# Designing a minibinder against a PC4 domain protein

The target is a transcriptional coactivator p15 (PC4) C-terminal domain-containing protein from Lysinibacillus, possibly a single domain of it: MANETVGKTYEIVENVALLRTASDTGWTRELTKVRWYHKPTTIDIRWWSPQKEKAGKGVSLTMEEAQLLFEGLQKCLIQNQ

The starting design is a 92-residue minibinder: SNPIIELLRKNLKAVVKAIKSGEPIKTIIRVTKNAIKEIRAALQQMPPPEGPEEPEPPAPGQEDISDPIVMADILLALTILLLIELEKLANQ

Backbone model:
């Protein structure tokens, strides 16, 4: 059977932290480490439905992208003002 | 209005200053924990989204990182990862 979409193209390697909740819907914003199909592990920040039945919108970063983004945010917020 | 941006600036500044000043690692950890606590508390007080829109399969890069709330979530996550590494260093 074709498993083109939900859940089969990635693996959550680690649940790192709960960032916040949408208490009216039970969705959670979570930090995880995810291994996308045949790719290195990424840092993933994403909304999840209760019990992680559905994945919502989010962003994934490689470790290099995370480092560059942190440096960029530092410049934006502290030095480039 | 940018109250979340000012919160991010304050907390990132404190963490970076502690690191660049060569503070003891336990001091850097304490400052980092405080930053996480403040950012998380502020984000939790923001109006919750209506619920995510129709969900899609997980995919990289679908949110706009120029959105201040997405930026805050990202900074919170990166600060948590920093804390994890600092604690590893402190424990050898």
């Amino acid at each position: 059977m074709a498993n083109e979409t939900v859940g089969k193209t990635y693996e959550i390697v680690e649940n790192v932290a709960l960032l916040r909740t949408a208490s009216d819907t039970g969705w959670t914003r979570e930090l995880t480490k995810v291994r996308w199909y045949h790719k290195p592990t990424t840092i993933d920040i994403r909304w999840w439905s209760p019990q992680k039945e559905k994945a919502g919108k989010g962003v994934s970063l490689t470790m290099e992208e995370a480092q560059l983004l942190f440096e960029g945010l530092q410049k934006c917020l502290i030095q480039n003002q | 209005s940018n109250p979340i941006i000012e919160l991010l600036r304050k907390n990132l500044k404190a963490v970076v200053k502690a690191i660049k000043s060569g503070e003891p690692i336990k001091t850097i950890i304490r400052v980092t924990k405080n930053a996480i606590k403040e950012i998380r508390a502020a984000l939790q007080q923001m109006p919750p989204p209506e619920g995510p829109e129709e969900p899609e399969p997980p995919a990289p890069g679908q949110e706009d990182i120029s959105d201040p709330i997405v930026m805050a979530d990202i900074l919170l996550a990166l600060t948590i990862l920093l804390l994890i590494e600092l604690e590893k260093l402190a424990n050898q």

The site spans a helical surface of the target, including F70, L73, L77 and I78, and strands carrying hydrophobic L19, L31, I43 and I45 and basic R20 and R29. Binder helix 1 meets the helical surface, helix 2 hydrogen-bonds to strand backbone, and helix 3 lies against both regions. A long binder loop passes target W27, W36, W47 and K57.

All structures and changes in binding described here come from computation, not measurement. Each trial modifies the parent, meaning the best design so far, and is compared with it.

## 1. G51D and P58G

What happens when the binder loop receives G51D and P58G?

Result: The pair is a predicted gain and enters the parent. G51 only grazes target T25, whereas the backbone of D51 hydrogen-bonds to target K57. Position 58 trades packing against target Y10, W36, R46 and A55 for a backbone hydrogen bond to T9. Binder L43 and M46 gain backbone hydrogen bonds to target R20, while target K54 exchanges contact with binder P55 for a salt bridge with binder E53. Relocating a flexible glycine may let the loop settle differently, though neither substitution is tested alone.

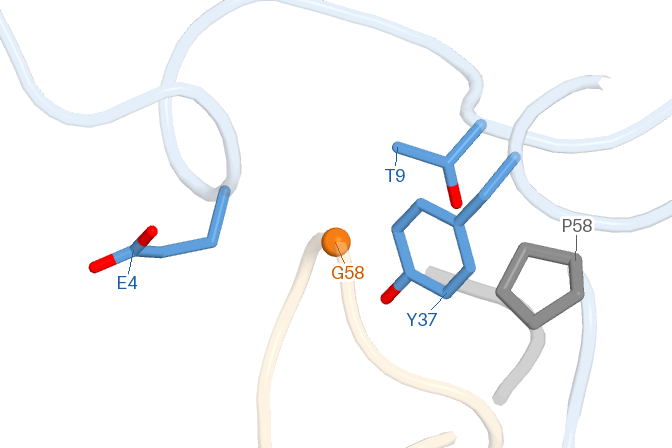
P58G near target E4, T9 and Y37, with the old binder overlaid on the new pose, the old side chain gray, the new residue orange and target residues blue. These views use one predicted model apiece and draw its polar contacts as dashes; the text counts only contacts that most of the models share.

## 2. P60V and E63D

How do the loop substitutions P60V and E63D affect the design?

Result: They are predicted to be neutral, and the parent stays. V60 loses proline's contact with target W36. The shorter D63 keeps the salt bridge to target R29 but gives up packing with target K57 and the backbone hydrogen bond to target G58. New contacts from binder helix 3 may compensate.

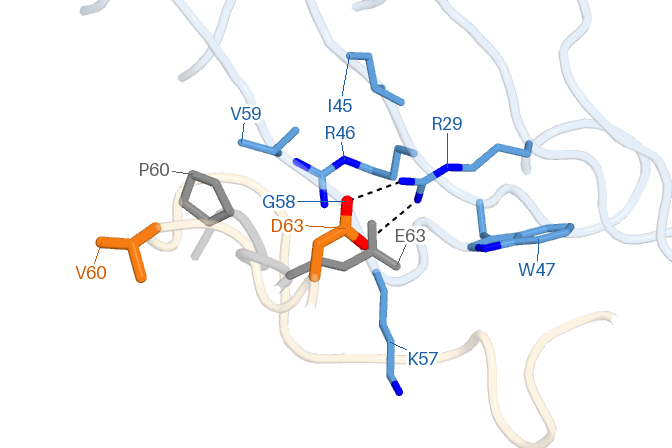
E63D and P60V with target R29, R46, K57, G58 and V59.

## 3. K13R

What does K13R do in binder helix 1?

Result: It scores level with the parent and is not kept. Lysine rests against target I78, while arginine instead hydrogen-bonds to the backbone of target L77, apparently an even trade between long, basic side chains.

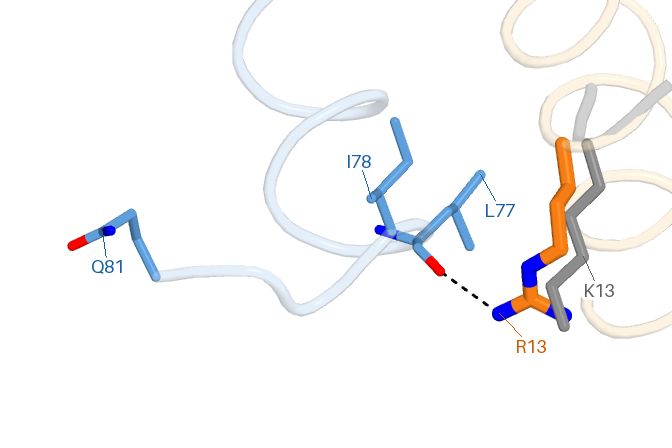
K13R beside target L77, I78 and Q81.

## 4. E54K and P55G

How does the design fare with E54K and P55G in its loop?

Result: Predicted binding hardly changes, so the parent stands. Position 54 only brushes the target with either charge, and position 55 has no lasting contact before or after, which may explain the tolerance.

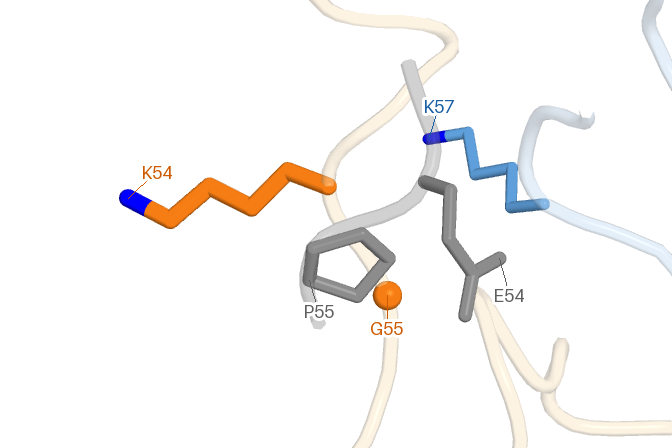
E54K and P55G near target K57, with the old binder overlaid on the new pose.

## 5. L8Y, L43P and G58K

What follows from combining L8Y in helix 1, L43P in helix 2 and G58K in the loop?

Result: The variant scores far below the parent and is discarded. None of the new residues holds a steady target contact. Binder L8 was only marginally involved, but L43's packing and backbone hydrogen bond with target R20 disappear, as does G58's bond to target T9. Binder M46 also loses its hydrogen bond to R20. Proline may distort helix 2, although the substitutions' effects cannot be separated.

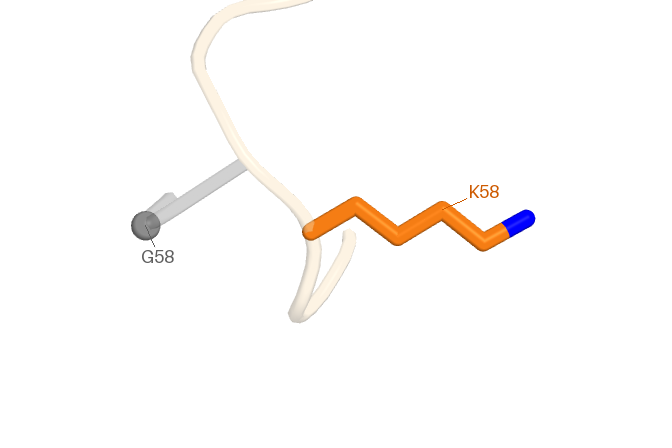
G58K with the old binder overlaid on the new pose and no target residue near enough to draw.

## 6. P60E

What is the effect of P60E in the binder loop?

Result: The substitution is neutral in silico and is not adopted. Glutamate preserves the packing against target W36 and adds a backbone hydrogen bond to target R46. An extra hydrogen bond need not improve predicted binding, perhaps because polar groups must shed water to form it.

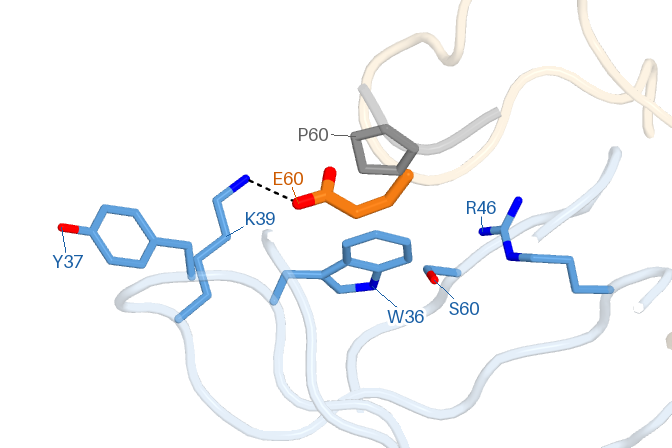
P60E among target W36, Y37, K39, R46 and S60.

## 7. P52L and P57E

How does a loop bearing P52L and P57E compare?

Result: It scores about the same, leaving the parent in place. Like proline, L52 lies against target W27 and W47 and shares a backbone hydrogen bond with target K57. Either nonpolar side chain seems to suit these aromatic rings. Position 57 of the binder remains without stable contact.

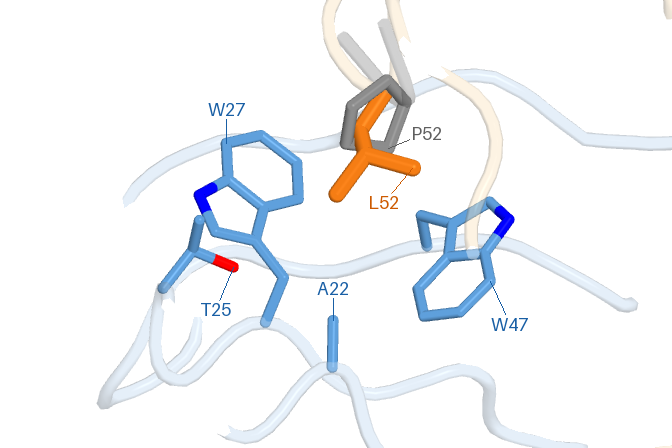
P52L with target A22, T25, W27 and W47.

## 8. Q62Y and A77I

What happens with Q62Y in the loop and A77I in helix 3?

Result: The pair is predicted to be strongly deleterious and is dropped. In the parent, Q62 touches target V59, and A77 sits against target L31 and I45. The variant cannot be placed reliably on the target, so its contacts are unknown. Branched isoleucine may crowd a space suited to alanine, but the bulky tyrosine could also be responsible.

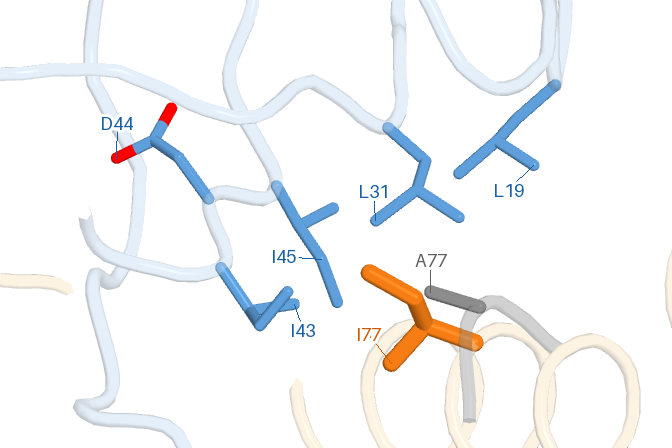
A77I with target L19, L31, I43, D44 and I45.

## 9. D73E

How does D73E in helix 3 change the prediction?

Result: The variant outperforms the parent in silico and replaces it. In the outgoing parent, D73 packs and forms a salt bridge with target R29 only, while E73 does both with target R20 and R29. Glutamate's extra methylene plausibly lets the same negative charge reach both arginines more easily. This single substitution earns the credit, even though binder E63 loses its backbone hydrogen bond to target G58.

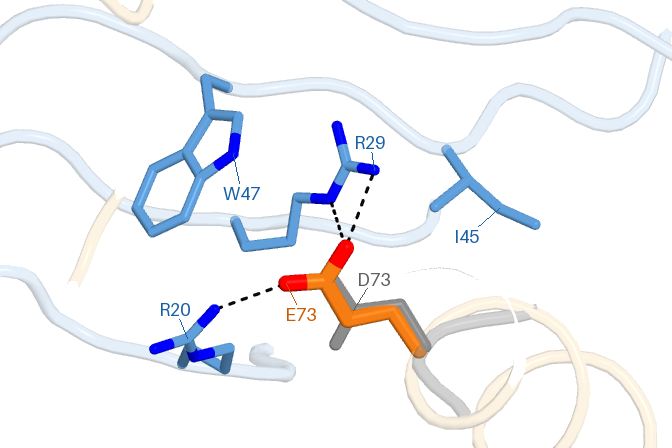
D73E with target R20, R29, I45 and W47.

## 10. L43E, P57K and E73Y

What comes of L43E in helix 2, P57K in the loop and E73Y in helix 3?

Result: This is a large predicted loss, and the parent is retained. Y73 still leans on target R29 but cannot form the salt bridges to R20 and R29. E43 scarcely reaches target R20, losing leucine's packing and backbone hydrogen bond, while binder position 57 stays unengaged. Disruption around the target arginines is a likely cause, though no one substitution can be blamed.

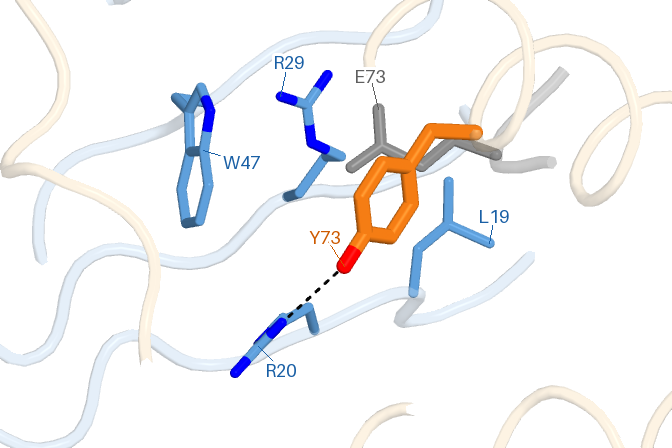
E73Y with target L19, R20, R29 and W47.

## 11. P52A

What does P52A do in the binder loop?

Result: It is predicted to be neutral and is not carried forward. Alanine still contacts target W27 and W47, although the backbone hydrogen bond to target K57 is lost. Together with trial 7, this suggests that nonpolar side chains of several sizes fit here.

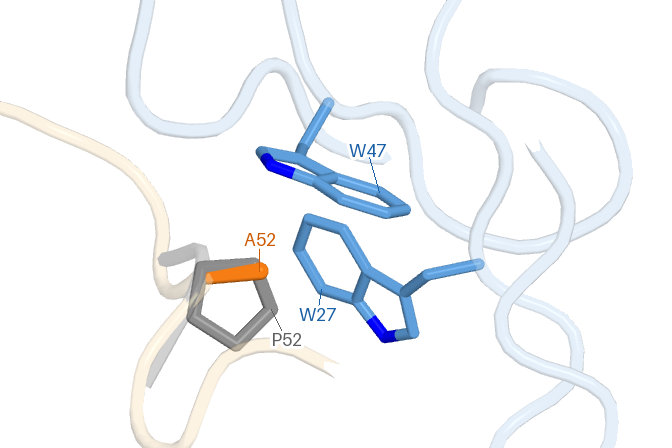
P52A beside target W27 and W47.

## 12. K13R and E50A

How does K13R in helix 1 fare alongside E50A in the loop?

Result: There is no clear predicted gain or loss, so the parent remains. This time R13 rests on target I78 just as lysine does. Neither residue at binder position 50 engages the target steadily, so that charge appears dispensable.

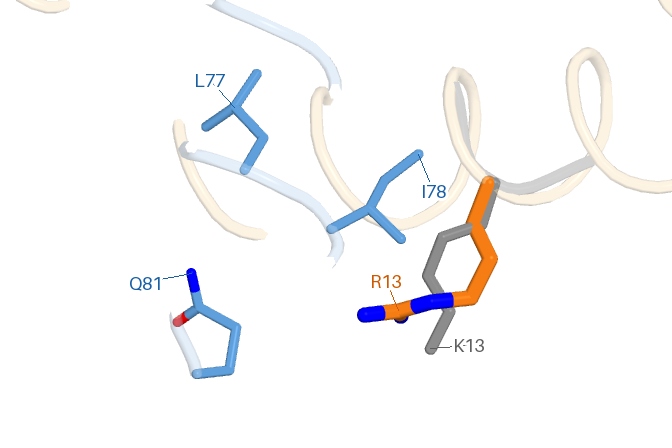
K13R near target L77, I78 and Q81.

## 13. R9N and L81F

What is the outcome of R9N in helix 1 with L81F in helix 3?

Result: The variant is a poorer predicted binder and is set aside. R9's packing and hydrogen bond with target L77 give way to similar contacts between N9 and target Q81. Binder F81 retains leucine's contacts with target L31 and I43 and also reaches target V16 and K33. Elsewhere, packing is lost between binder K13 and target I78, and between binder E73 and target R20. Either substitution might shift how the helices sit, offsetting the ring's wider reach.

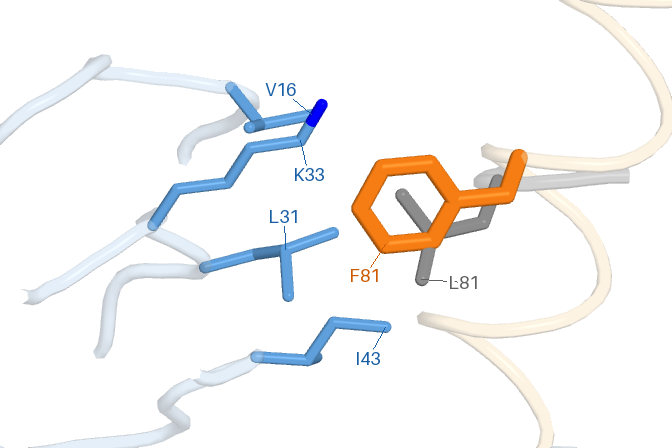
L81F among target V16, L31, K33 and I43.

## 14. E53R and P55G

How does the design respond to E53R and P55G in the loop?

Result: It performs about as well as the parent in silico and is not kept. Reversing the charge at position 53 removes the salt bridge with target K54 but preserves packing against target W27. Position 55 skims the target either way. That salt bridge therefore seems to contribute little.

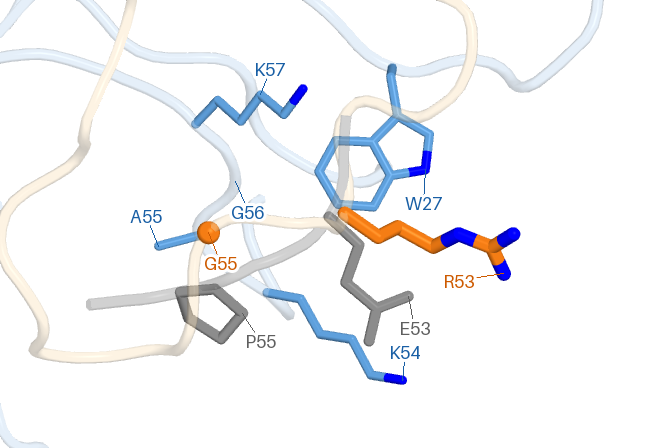
E53R and P55G with target W27, K54, A55, G56 and K57.

## 15. K13R

What does K13R alone do in helix 1 of the current parent?

Result: Once more it scores level with the parent, which is unchanged. Arginine keeps the contact with target I78 and adds a hydrogen bond to target Q81. Its partners vary across trials 3, 12 and 15, suggesting that none of its hydrogen bonds is decisive.

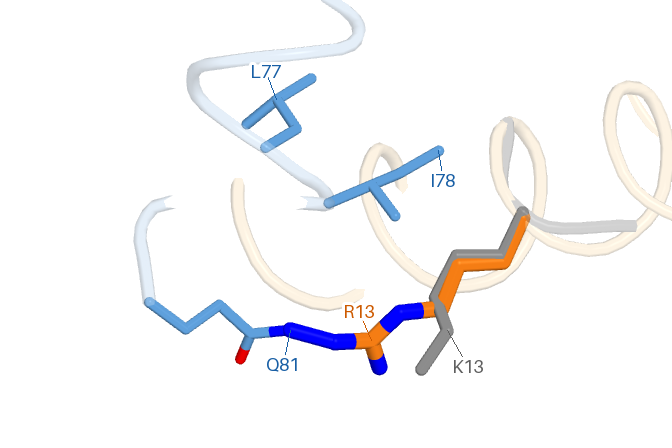
K13R with target L77, I78 and Q81.

## 16. L12R and L81A

What happens when L12R in helix 1 accompanies L81A in helix 3?

Result: The design underperforms by a wide margin in silico and is rejected. Binder L12 nestles against target F70, Q74 and L77, whereas R12 retains only L77. Binder A81 loses leucine's contacts with target L31 and I43. New hydrogen bonds from binder P57 and Q62 do not make up the difference. Placing a charge on one largely nonpolar patch and withdrawing a side chain from another could each be costly, but their shares are unknown.

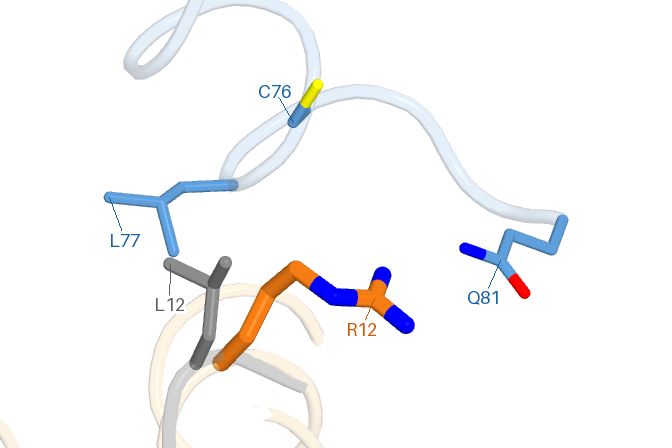
L12R near target C76, L77 and Q81, with the old binder overlaid on the new pose.

## 17. P52L and E54K

How do P52L and E54K behave together in the loop?

Result: Their predicted effect is neutral, and neither is retained. L52 preserves proline's packing with target W27 and W47 and its backbone bond to target K57. Binder position 54 lies against K57 as either glutamate or lysine, suggesting that this contact depends little on charge.

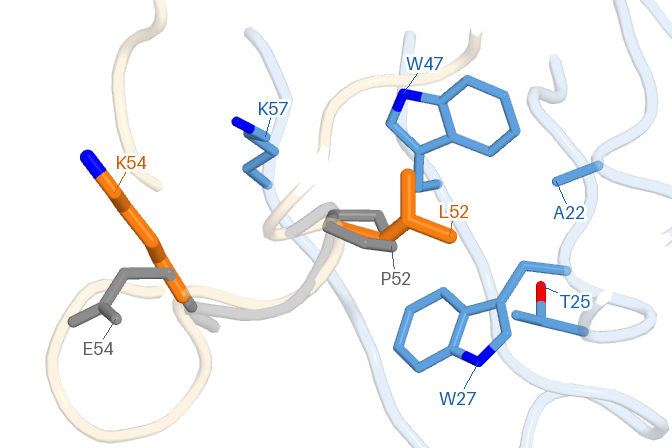
P52L and E54K with target A22, T25, W27, W47 and K57.

## 18. T32V, P48V and P57E

What follows from T32V in helix 2 with P48V and P57E in the loop?

Result: The combination is predicted to be beneficial, and all three are kept. P48 touches target A22, while V48 also reaches target W47. Binder positions 32 and 57 have no persistent target contact before or after. Elsewhere, binder M71 gains packing with target L77 as binder R9 loses it, and binder E63 exchanges contact with target K57 for packing on V59 and a hydrogen bond to the G58 backbone. Valine against tryptophan is a plausible hydrophobic contribution, but no variant isolates it.

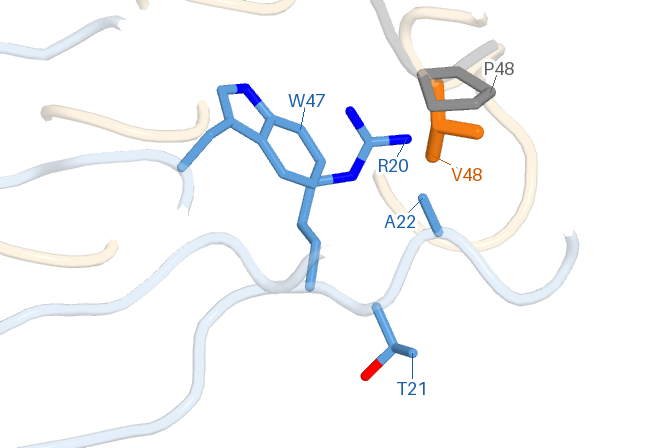
P48V with target R20, T21, A22 and W47.

## The final design

The best design comes from trial 18 and carries T32V, P48V, G51D, P57E, P58G and D73E. It is a far better predicted binder than the starting design, and its interface is modelled with confidence.

Final sequence: SNPIIELLRKNLKAVVKAIKSGEPIKTIIRVVKNAIKEIRAALQQMPVPEDPEEPEEGAPGQEDISDPIVMAEILLALTILLLIELEKLANQ

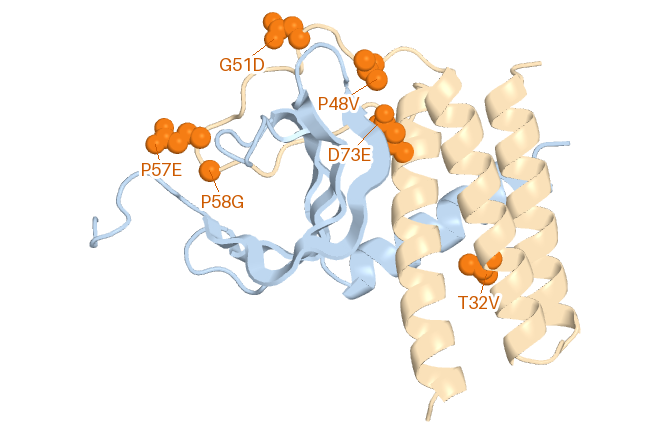
The whole final complex, with the target pale blue, the binder pale orange and side chains that differ from the start as orange spheres.

## What this target wants from a binder

The predictions favor a hydrophobic helical face with a well-placed acid. Binder L12, L75, L78 and L82 cover the target's helical surface around F70, while binder L76, A77, I80 and L81 cover the strands around target L19, L31, I43 and I45. The clearest single preference is glutamate at binder position 73, pairing with target R20 and R29. Binder L43 and the backbone of M46 also hold R20, and either acid at binder position 63 can pair with R29.

In the loop, the favored design places nonpolar residues at positions 48 and 52 against the patch formed by target A22, W27 and W47, and combines D51 with G58. Proline, leucine and alanine all serve at position 52. Charge changes at binder positions 50, 53 and 54 appear tolerated, as does either lysine or arginine at 13.

The predictions disfavor designs that put arginine at binder position 12, replace L43 with proline or glutamate, remove the acid at 73, enlarge Q62 and A77 together, or exchange L81 for alanine or, alongside R9N, phenylalanine. These warnings all come from combined substitutions, so they are best read as reasons to preserve the fitted hydrophobic surface and the contacts with the target's arginines.